A protein surface made of exposed strands and their flanking loops poses a problem of mixed chemistry. Nonpolar side chains lie among charged and polar groups, so a binder must cover the former while leaving the latter either a partner or access to water. The site considered here, on a YhcH/YjgK/YiaL family protein from Gammaproteobacteria, is such a surface.

The target has the sequence: MMLCDLQDWAREKHAFHPIIHQAIAFIERTDFATLQPGKIDIIPGKMFCLLQEMSTVPAQQMRPESHFDHVDVQYLLQGEETIGVARRRGDEPVAEERRHHDIVFYQKVQNEMAVPLLPGTFAVFFPHDLHRPCCQTHGECFIRKAVIKIHLSLFTEPQS

The starting design is a minibinder of 86 residues: RNEKLVFKEFIGHFLFQVHIDQDTGNVRIAALDDYGKESIIRIVPRGEWEEGLKEVEEGLRAAGEEEEAERVAEYRDEVREALAAQ

A model of the two together, with the target as the first chain:
Amino acid sequence: MMLCDLQDWAREKHAFHPIIHQAIAFIERTDFATLQPGKIDIIPGKMFCLLQEMSTVPAQQMRPESHFDHVDVQYLLQGEETIGVARRRGDEPVAEERRHHDIVFYQKVQNEMAVPLLPGTFAVFFPHDLHRPCCQTHGECFIRKAVIKIHLSLFTEPQS
Amino acid sequence: RNEKLVFKEFIGHFLFQVHIDQDTGNVRIAALDDYGKESIIRIVPRGEWEEGLKEVEEGLRAAGEEEEAERVAEYRDEVREALAAQ
């Protein structure tokens, strides 16, 4: 899991993989204020953005989740959101698997860390980063966020 | 956005939320899927909230989520009360 503020991106971006640079460039050039919630293709079949609007709930009401084939870049546009984060140990009881949607939900996780986000903060979740989104920080809060899904194949060199 | 949450419930794997846009008065009715791809969202004038709720129910049925659609329909009176309290 990586955590960064967009205002610090220019001085910290050398620590990030070039494909994450493409995701952040999309965030930087997009006027989200003019957009409705929905899906935006960035690289068809490989990278897309979900613009989401919702209100946060008590953490115990959300399920921890992970992805098999995608890296998440979650960027908070409005409000306050806490995301619970735990590294996958391999023994977590699975609650539900939706393989065609590249998502696994877990019944419980161990050593979960609460990560508060403010507008302009982004987090990167790899497949081994279990995350519980949409959790309250200081109570119920309407949030807007951009979730960029990056297919793992973009991190490998194509065969020449 | 200046959205006020007036009703929420978990319905299967969907987070069901009803908001009022405090600038426009429009009602936002959403069954939110964690992946976002299957989310069903309707924004309607406040007086049309029942039609919006029915559209969310129908969208869930069209996606094959019959049990969740029935549960949305069962919340109609609670949604009415929540909106009336505003």
């Amino acid at each position: 899991m990586m955590l960064c503020d967009l205002q610090d991106w220019a001085r910290e971006k050398h620590a990030f993989h070039p494909i994450i640079h493409q995701a952040i460039a999309f965030i930087e050039r997009t006027d989200f204020a003019t957009l409705q919630p929905g899906k935006i293709d960035i690289i068809p079949g490989k990278m897309f953005c979900l613009l989401q609007e919702m209100s946060t709930v008590p953490a115990q009401q959300m399920r921890p989740e992970s992805h098999f084939d995608h890296v998440d870049v979650q960027y908070l546009l409005q409000g306050e959101e806490t995301i619970g984060v735990a590294r996958r140990r391999g023994d977590e009881p699975v609650a539900e698997e939706r393989r065609h949607h590249d998502i696994v939900f877990y019944q419980k996780v161990q050593n979960e860390m609460a990560v508060p986000l403010l507008p302009g903060t982004f987090a990167v979740f790899f497949p081994h980063d279990l995350h519980r989104p949409c959790c309250q920080t200081h109570g119920e809060c309407f949030i807007r966020k951009a979730v960029i899904k990056i297919h793992l194949s973009l991190f490998t060199e194509p065969q020449s | 956005r200046n959205e006020k949450l007036v009703f929420k419930e978990f319905i299967g794997h969907f987070l069901f939320q009803v908001h009022i846009d405090q600038d426009t008065g429009n009602v936002r009715i959403a069954a939110l899927d964690d992946y976002g791809k299957e989310s069903i969202i309707r924004i309607v004038p406040r007086g049309e909230w029942e039609e919006g709720l029915k559209e969310v129910e129908e969208g869930l049925r069209a996606a094959g989520e019959e049990e969740e659609a029935e549960r949305v329909a069962e919340y109609r009176d609670e949604v009415r009360e929540a909106l009336a309290a505003q």

All structures and binding effects described here are computed predictions, and none is an experimental measurement. Each step makes one substitution in the running best, which is initially the starting design.

Introduced into the binder, Y35N gives a predicted affinity that is compromised. Y35 lies in a binder loop and rests against H101 in a target helix. Asparagine replaces this packing with hydrogen bonds to the backbone of target H101 and to target K149, while binder R28 loses its packing against target E53. Polar groups must shed water to pair up, so the new bonds may not repay the loss of the ring.

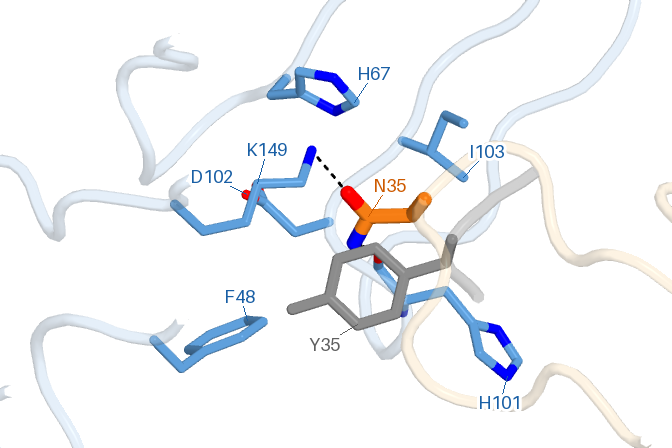
Y35N near target H101, I103 and K149, with the old side chain in gray, the new one in orange and target residues in blue. In every panel, a dashed line is a polar contact in that particular model; only those that persist from model to model count as bonds in the text.

With Y35R, the modelled hold of the binder on the target loosens greatly. Where tyrosine lay against target H101, no contacts can be assigned to arginine, because the variant has no reliable placement on the target. A positive charge near target R98 and K149 is a plausible liability.

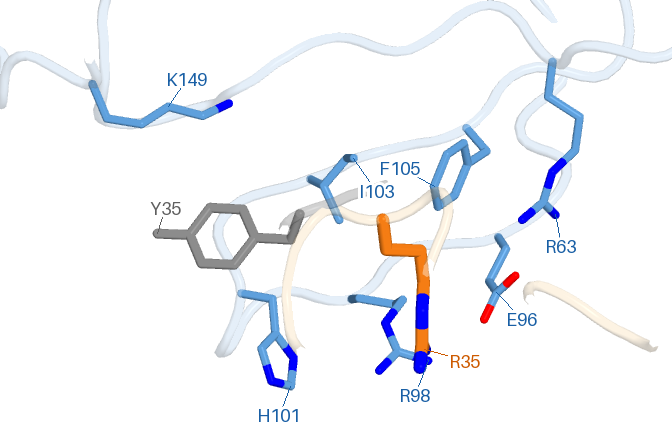
Y35R, laid onto the earlier design's pose, with target R98, H101 and K149.

Carrying F10Y, the binder is predicted to bind far worse than the running best. F10, in the first binder strand, lies against target Q61 and M62. Tyrosine adds only a hydroxyl group, yet the bound arrangement becomes uncertain. The site may lack room or a partner for that hydroxyl.

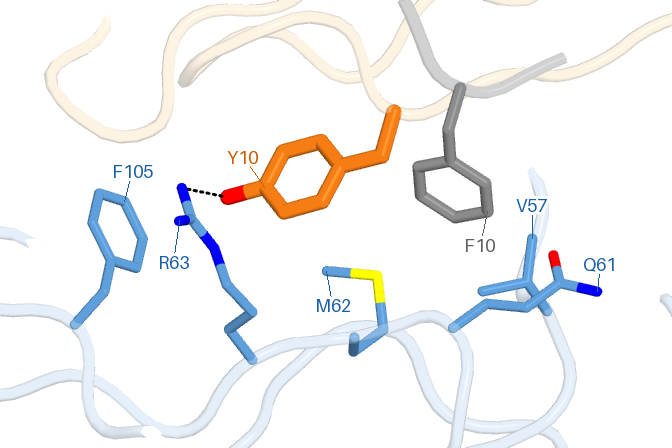
F10Y beside target Q61, M62 and R63.

In the next step a change is made to the first residue of the binder: R1E. The computed outcome for binding is a steep decline. R1 forms a salt bridge with target E53, hydrogen-bonds through its backbone to target Q78 and leans on target F142, though it also lies near the like charge of target R144. The glutamate variant yields no trustworthy complex, so repulsion from E53 is only an inference.

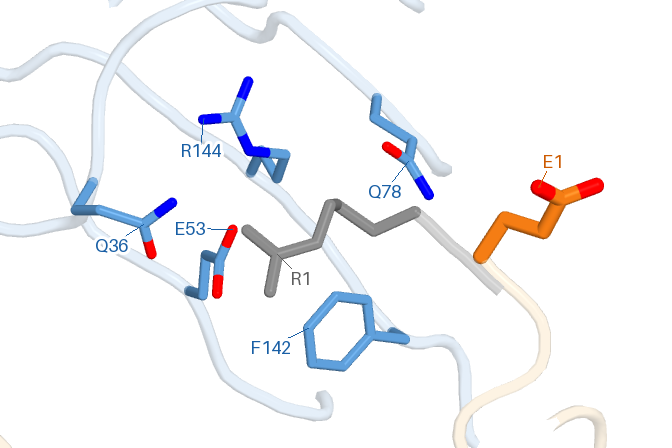
R1E with target E53, Q78, F142 and R144.

In the L15V variant, the predicted interaction with the target is weakened. L15, in the second binder strand, only grazes target C134, and the shorter valine keeps no lasting contact with the target. Reach may matter here, but so faint a contact hardly explains the result.

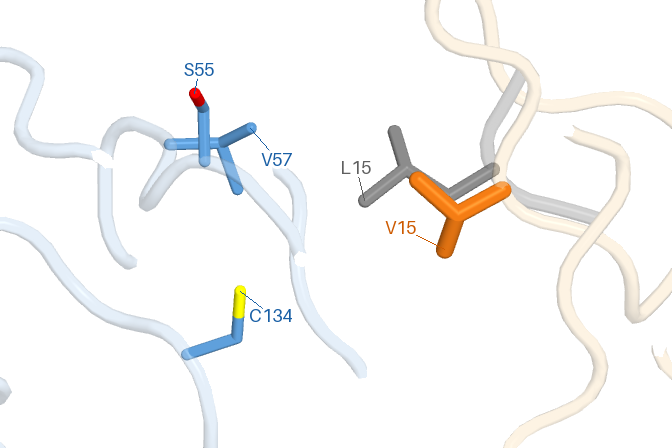
L15V near target S55, V57 and C134.

The substitution R28K gives an expected affinity that is severely compromised. From the third binder strand, R28 lies against target E53 and forms a salt bridge with it. Lysine retains the charge, but no dependable binding geometry emerges. This suggests a need for the longer reach of arginine, or for its flat guanidinium group, which can donate hydrogen bonds in several directions.

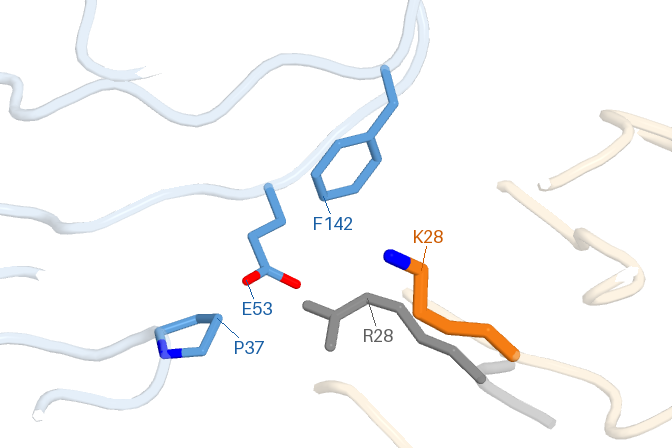
R28K with target P37, E53 and F142.

With E3Y, the predicted hold on the target tightens greatly. Both the old and the new side chain, in the first binder strand, lie against target F142. An aromatic ring probably suits this nonpolar neighbour better than a carboxylate, which is costly to withdraw from water. Elsewhere, binder R1 gains a hydrogen bond to the backbone of target L35 and binder H13 gains one to target E96, while binder R28 loses its salt bridge with target E53. E3Y is carried forward in the new running best.

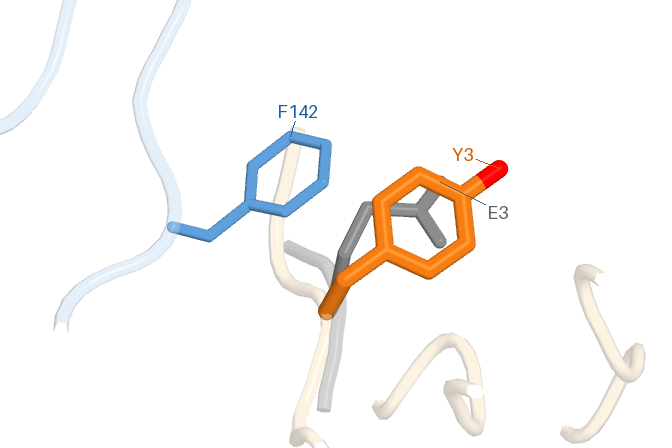
E3Y beside target F142.

Carrying E68A, the binder is expected to bind much like the running best. The position lies in the second binder helix, where neither glutamate nor alanine makes sustained contact with the target. The hydrogen bond from binder H13 to target E96 disappears without evident cost, which suggests that it contributes little. The substitution is not retained.

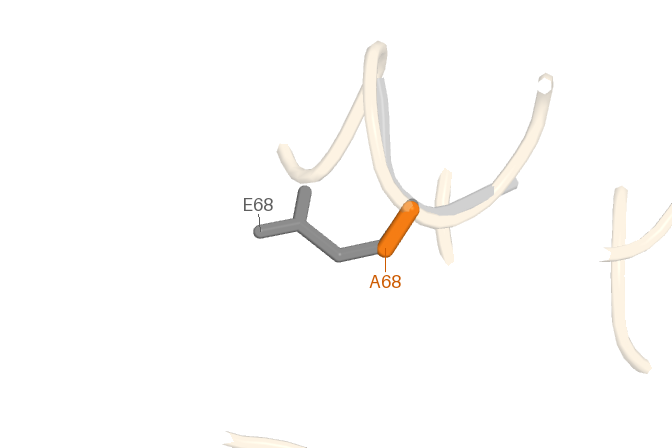
E68A, with no target residue close enough to be drawn.

A change is next made to the first binder strand: F10M. The predicted outcome for binding is a decline. Phenylalanine covers target Q61 and M62, whereas methionine merely brushes Q61. Binder K8 also loses contact with target V57, and binder H13 its bond to target E96. A flexible chain, although nonpolar, seems a poor replacement for the broad face of a ring.

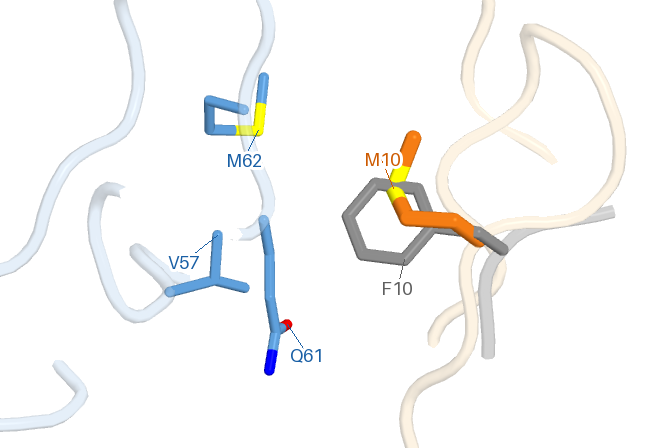
F10M with target V57, Q61 and M62.

In the Y35L variant, the modelled interaction is weakened. Leucine keeps the contact with target H101 and adds one with target I103, but binder K8 parts from target V57 and binder H13 no longer bonds to target E96. Taken with the asparagine and arginine variants, this points to a preference for the size and flat shape of tyrosine, which nonpolar character alone does not satisfy.

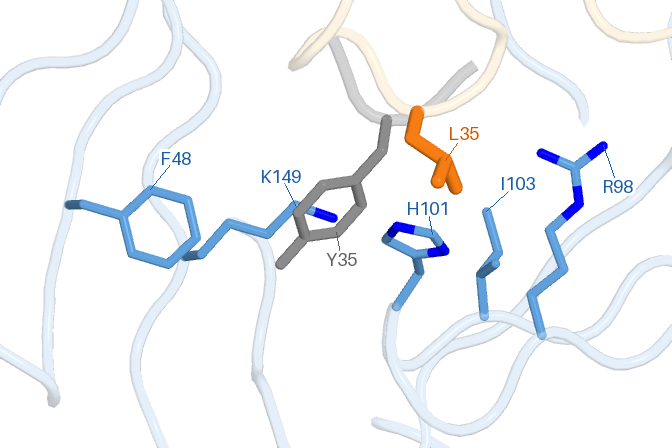
Y35L near target R98, H101 and I103.

Introduced into the running best, R1H gives a computed affinity that is reduced. At this stage arginine bonds to target E53, Q78 and the L35 backbone, and lies against target F142 and R144. Histidine, shorter and mostly uncharged, sustains none of these contacts. Their loss accompanies the decline, but one substitution cannot establish it as the cause.

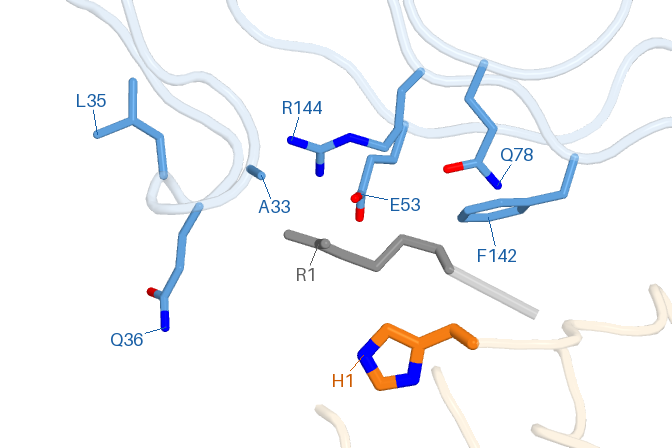
R1H with target L35, E53, Q78, F142 and R144.

With F10H, the predicted grip of the binder loosens. Histidine stays against target Q61 and hydrogen-bonds to its backbone, but gives up target M62. The contacts of binder H13 with target E96 and of binder I41 with target P37 are also lost. The tyrosine, methionine and histidine results together suggest that this position needs a side chain both aromatic and nonpolar.

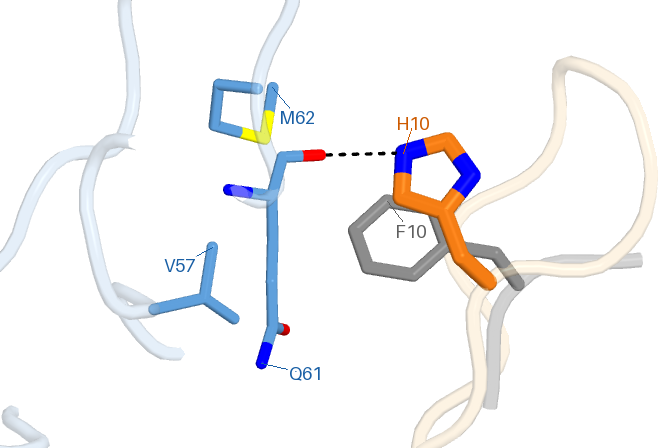
F10H beside target V57, Q61 and M62.

Carrying G36T, the binder is predicted to bind better than the running best. The loop glycine skims target L50 and Q52, and threonine touches target L50 and H101 just as lightly, so direct contact explains little. The neighbouring binder residue Y35, however, gains packing and a hydrogen bond with target E96, and binder R28 regains its salt bridge with target E53. Binder H13 releases target E96 and R98. Threonine allows fewer backbone conformations than glycine and may settle the loop in a way that presents Y35 better. G36T joins E3Y in the running best.

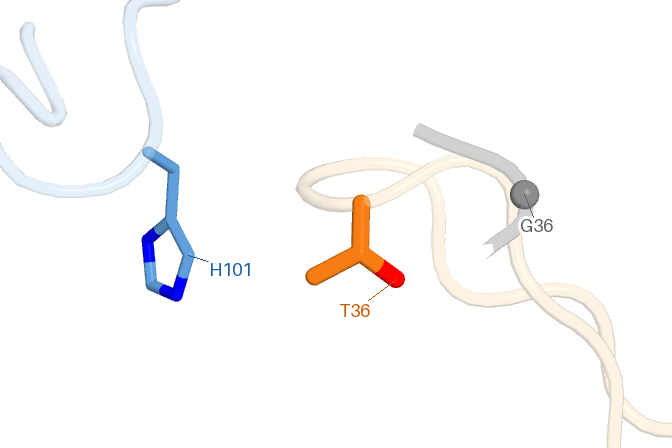
G36T near target H101, with the old binder laid onto the new pose.

A change is then made to the second binder strand: Q17M. The expected outcome for binding is essentially no change. Glutamine lies against target S55 and hydrogen-bonds to its backbone. Methionine forfeits that bond but contacts both target M54 and S55, so added nonpolar packing may offset the loss. Q17 is kept.

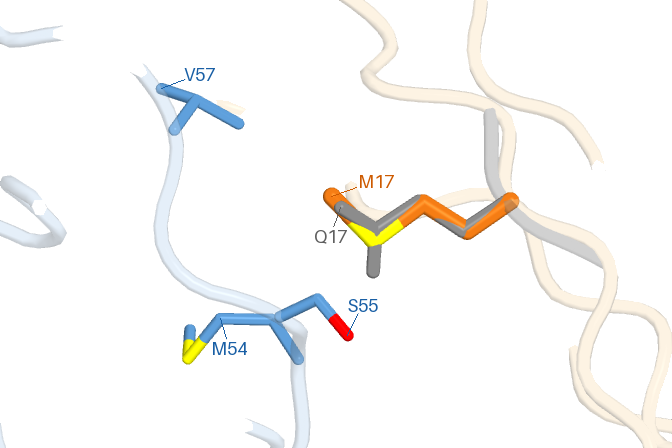
Q17M with target M54, S55 and V57.

In the R1P variant, the predicted interaction is preserved. Proline has no persistent contact with the target, so the links from arginine to target L35, E53, Q78, F142 and R144 all go. They appear to give little net benefit in this design, perhaps because repulsion from R144 offsets them. The running best is unchanged.

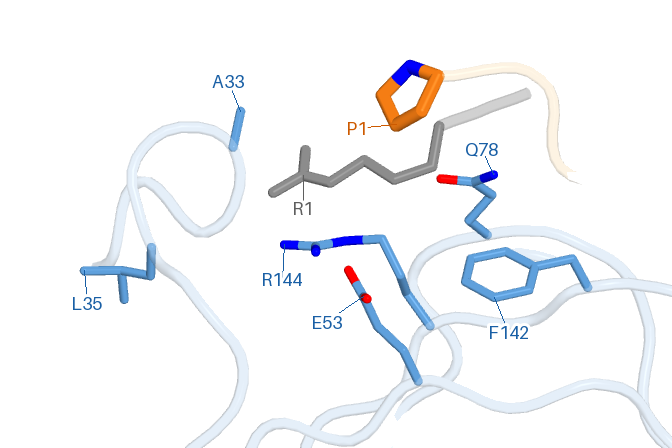
R1P near target L35, E53, Q78, F142 and R144.

Placed in the binder, R1M gives a modelled affinity that is conserved. Methionine lacks the salt bridge and hydrogen bonds of arginine and makes only glancing contact with target Q78, F142 and R144, while binder E38 comes away from target L50. Since proline and methionine are both tolerated, lost contacts alone do not explain the histidine result. Histidine and glutamate were tried before G36T, so the surrounding design may also matter. R1 stays.

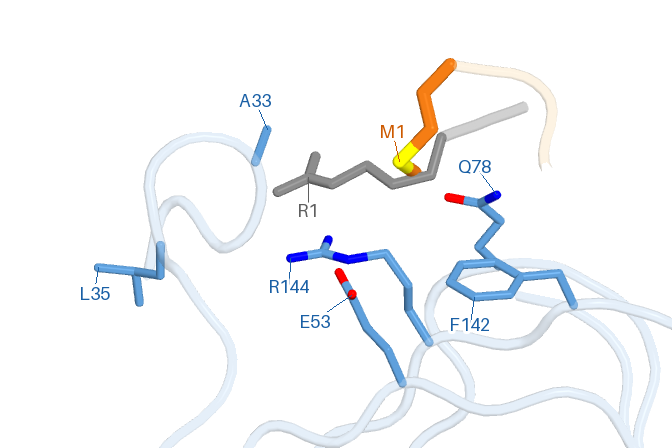
R1M with target E53, Q78, F142 and R144.

The best design of the series carries E3Y and G36T, and is predicted to bind far better than the start, with a confidently modelled interface. Its sequence is: RNYKLVFKEFIGHFLFQVHIDQDTGNVRIAALDDYTKESIIRIVPRGEWEEGLKEVEEGLRAAGEEEEAERVAEYRDEVREALAAQ

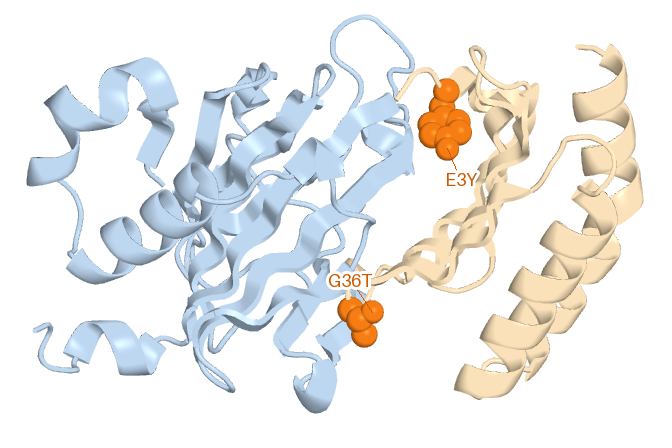
The whole final complex, with the target in pale blue, the binder in pale orange and the side chains from E3Y and G36T as orange spheres.

For this target, the predictions favor aromatic side chains at three binder positions: tyrosine at 3 against target F142, phenylalanine at 10 against target Q61 and M62, and tyrosine at 35 among target E96, R98, H101 and F105. They also favor arginine at 28, paired with target E53, threonine over glycine at 36, and leucine over valine at 15, which in the final complex lies against target V57.

There is more freedom at binder position 17, which accepts glutamine or methionine, and at 68, away from the interface. With Y3 and T36 in place, position 1 accepts proline or methionine as well as arginine, although histidine and especially glutamate fare worse in earlier designs. Above all, the predictions advise against assuming that a similar side chain will serve, as with tyrosine at 10 or lysine at 28, against arginine at 35, and against trading the ring packing at 10 or 35 for a new hydrogen bond or an aliphatic contact.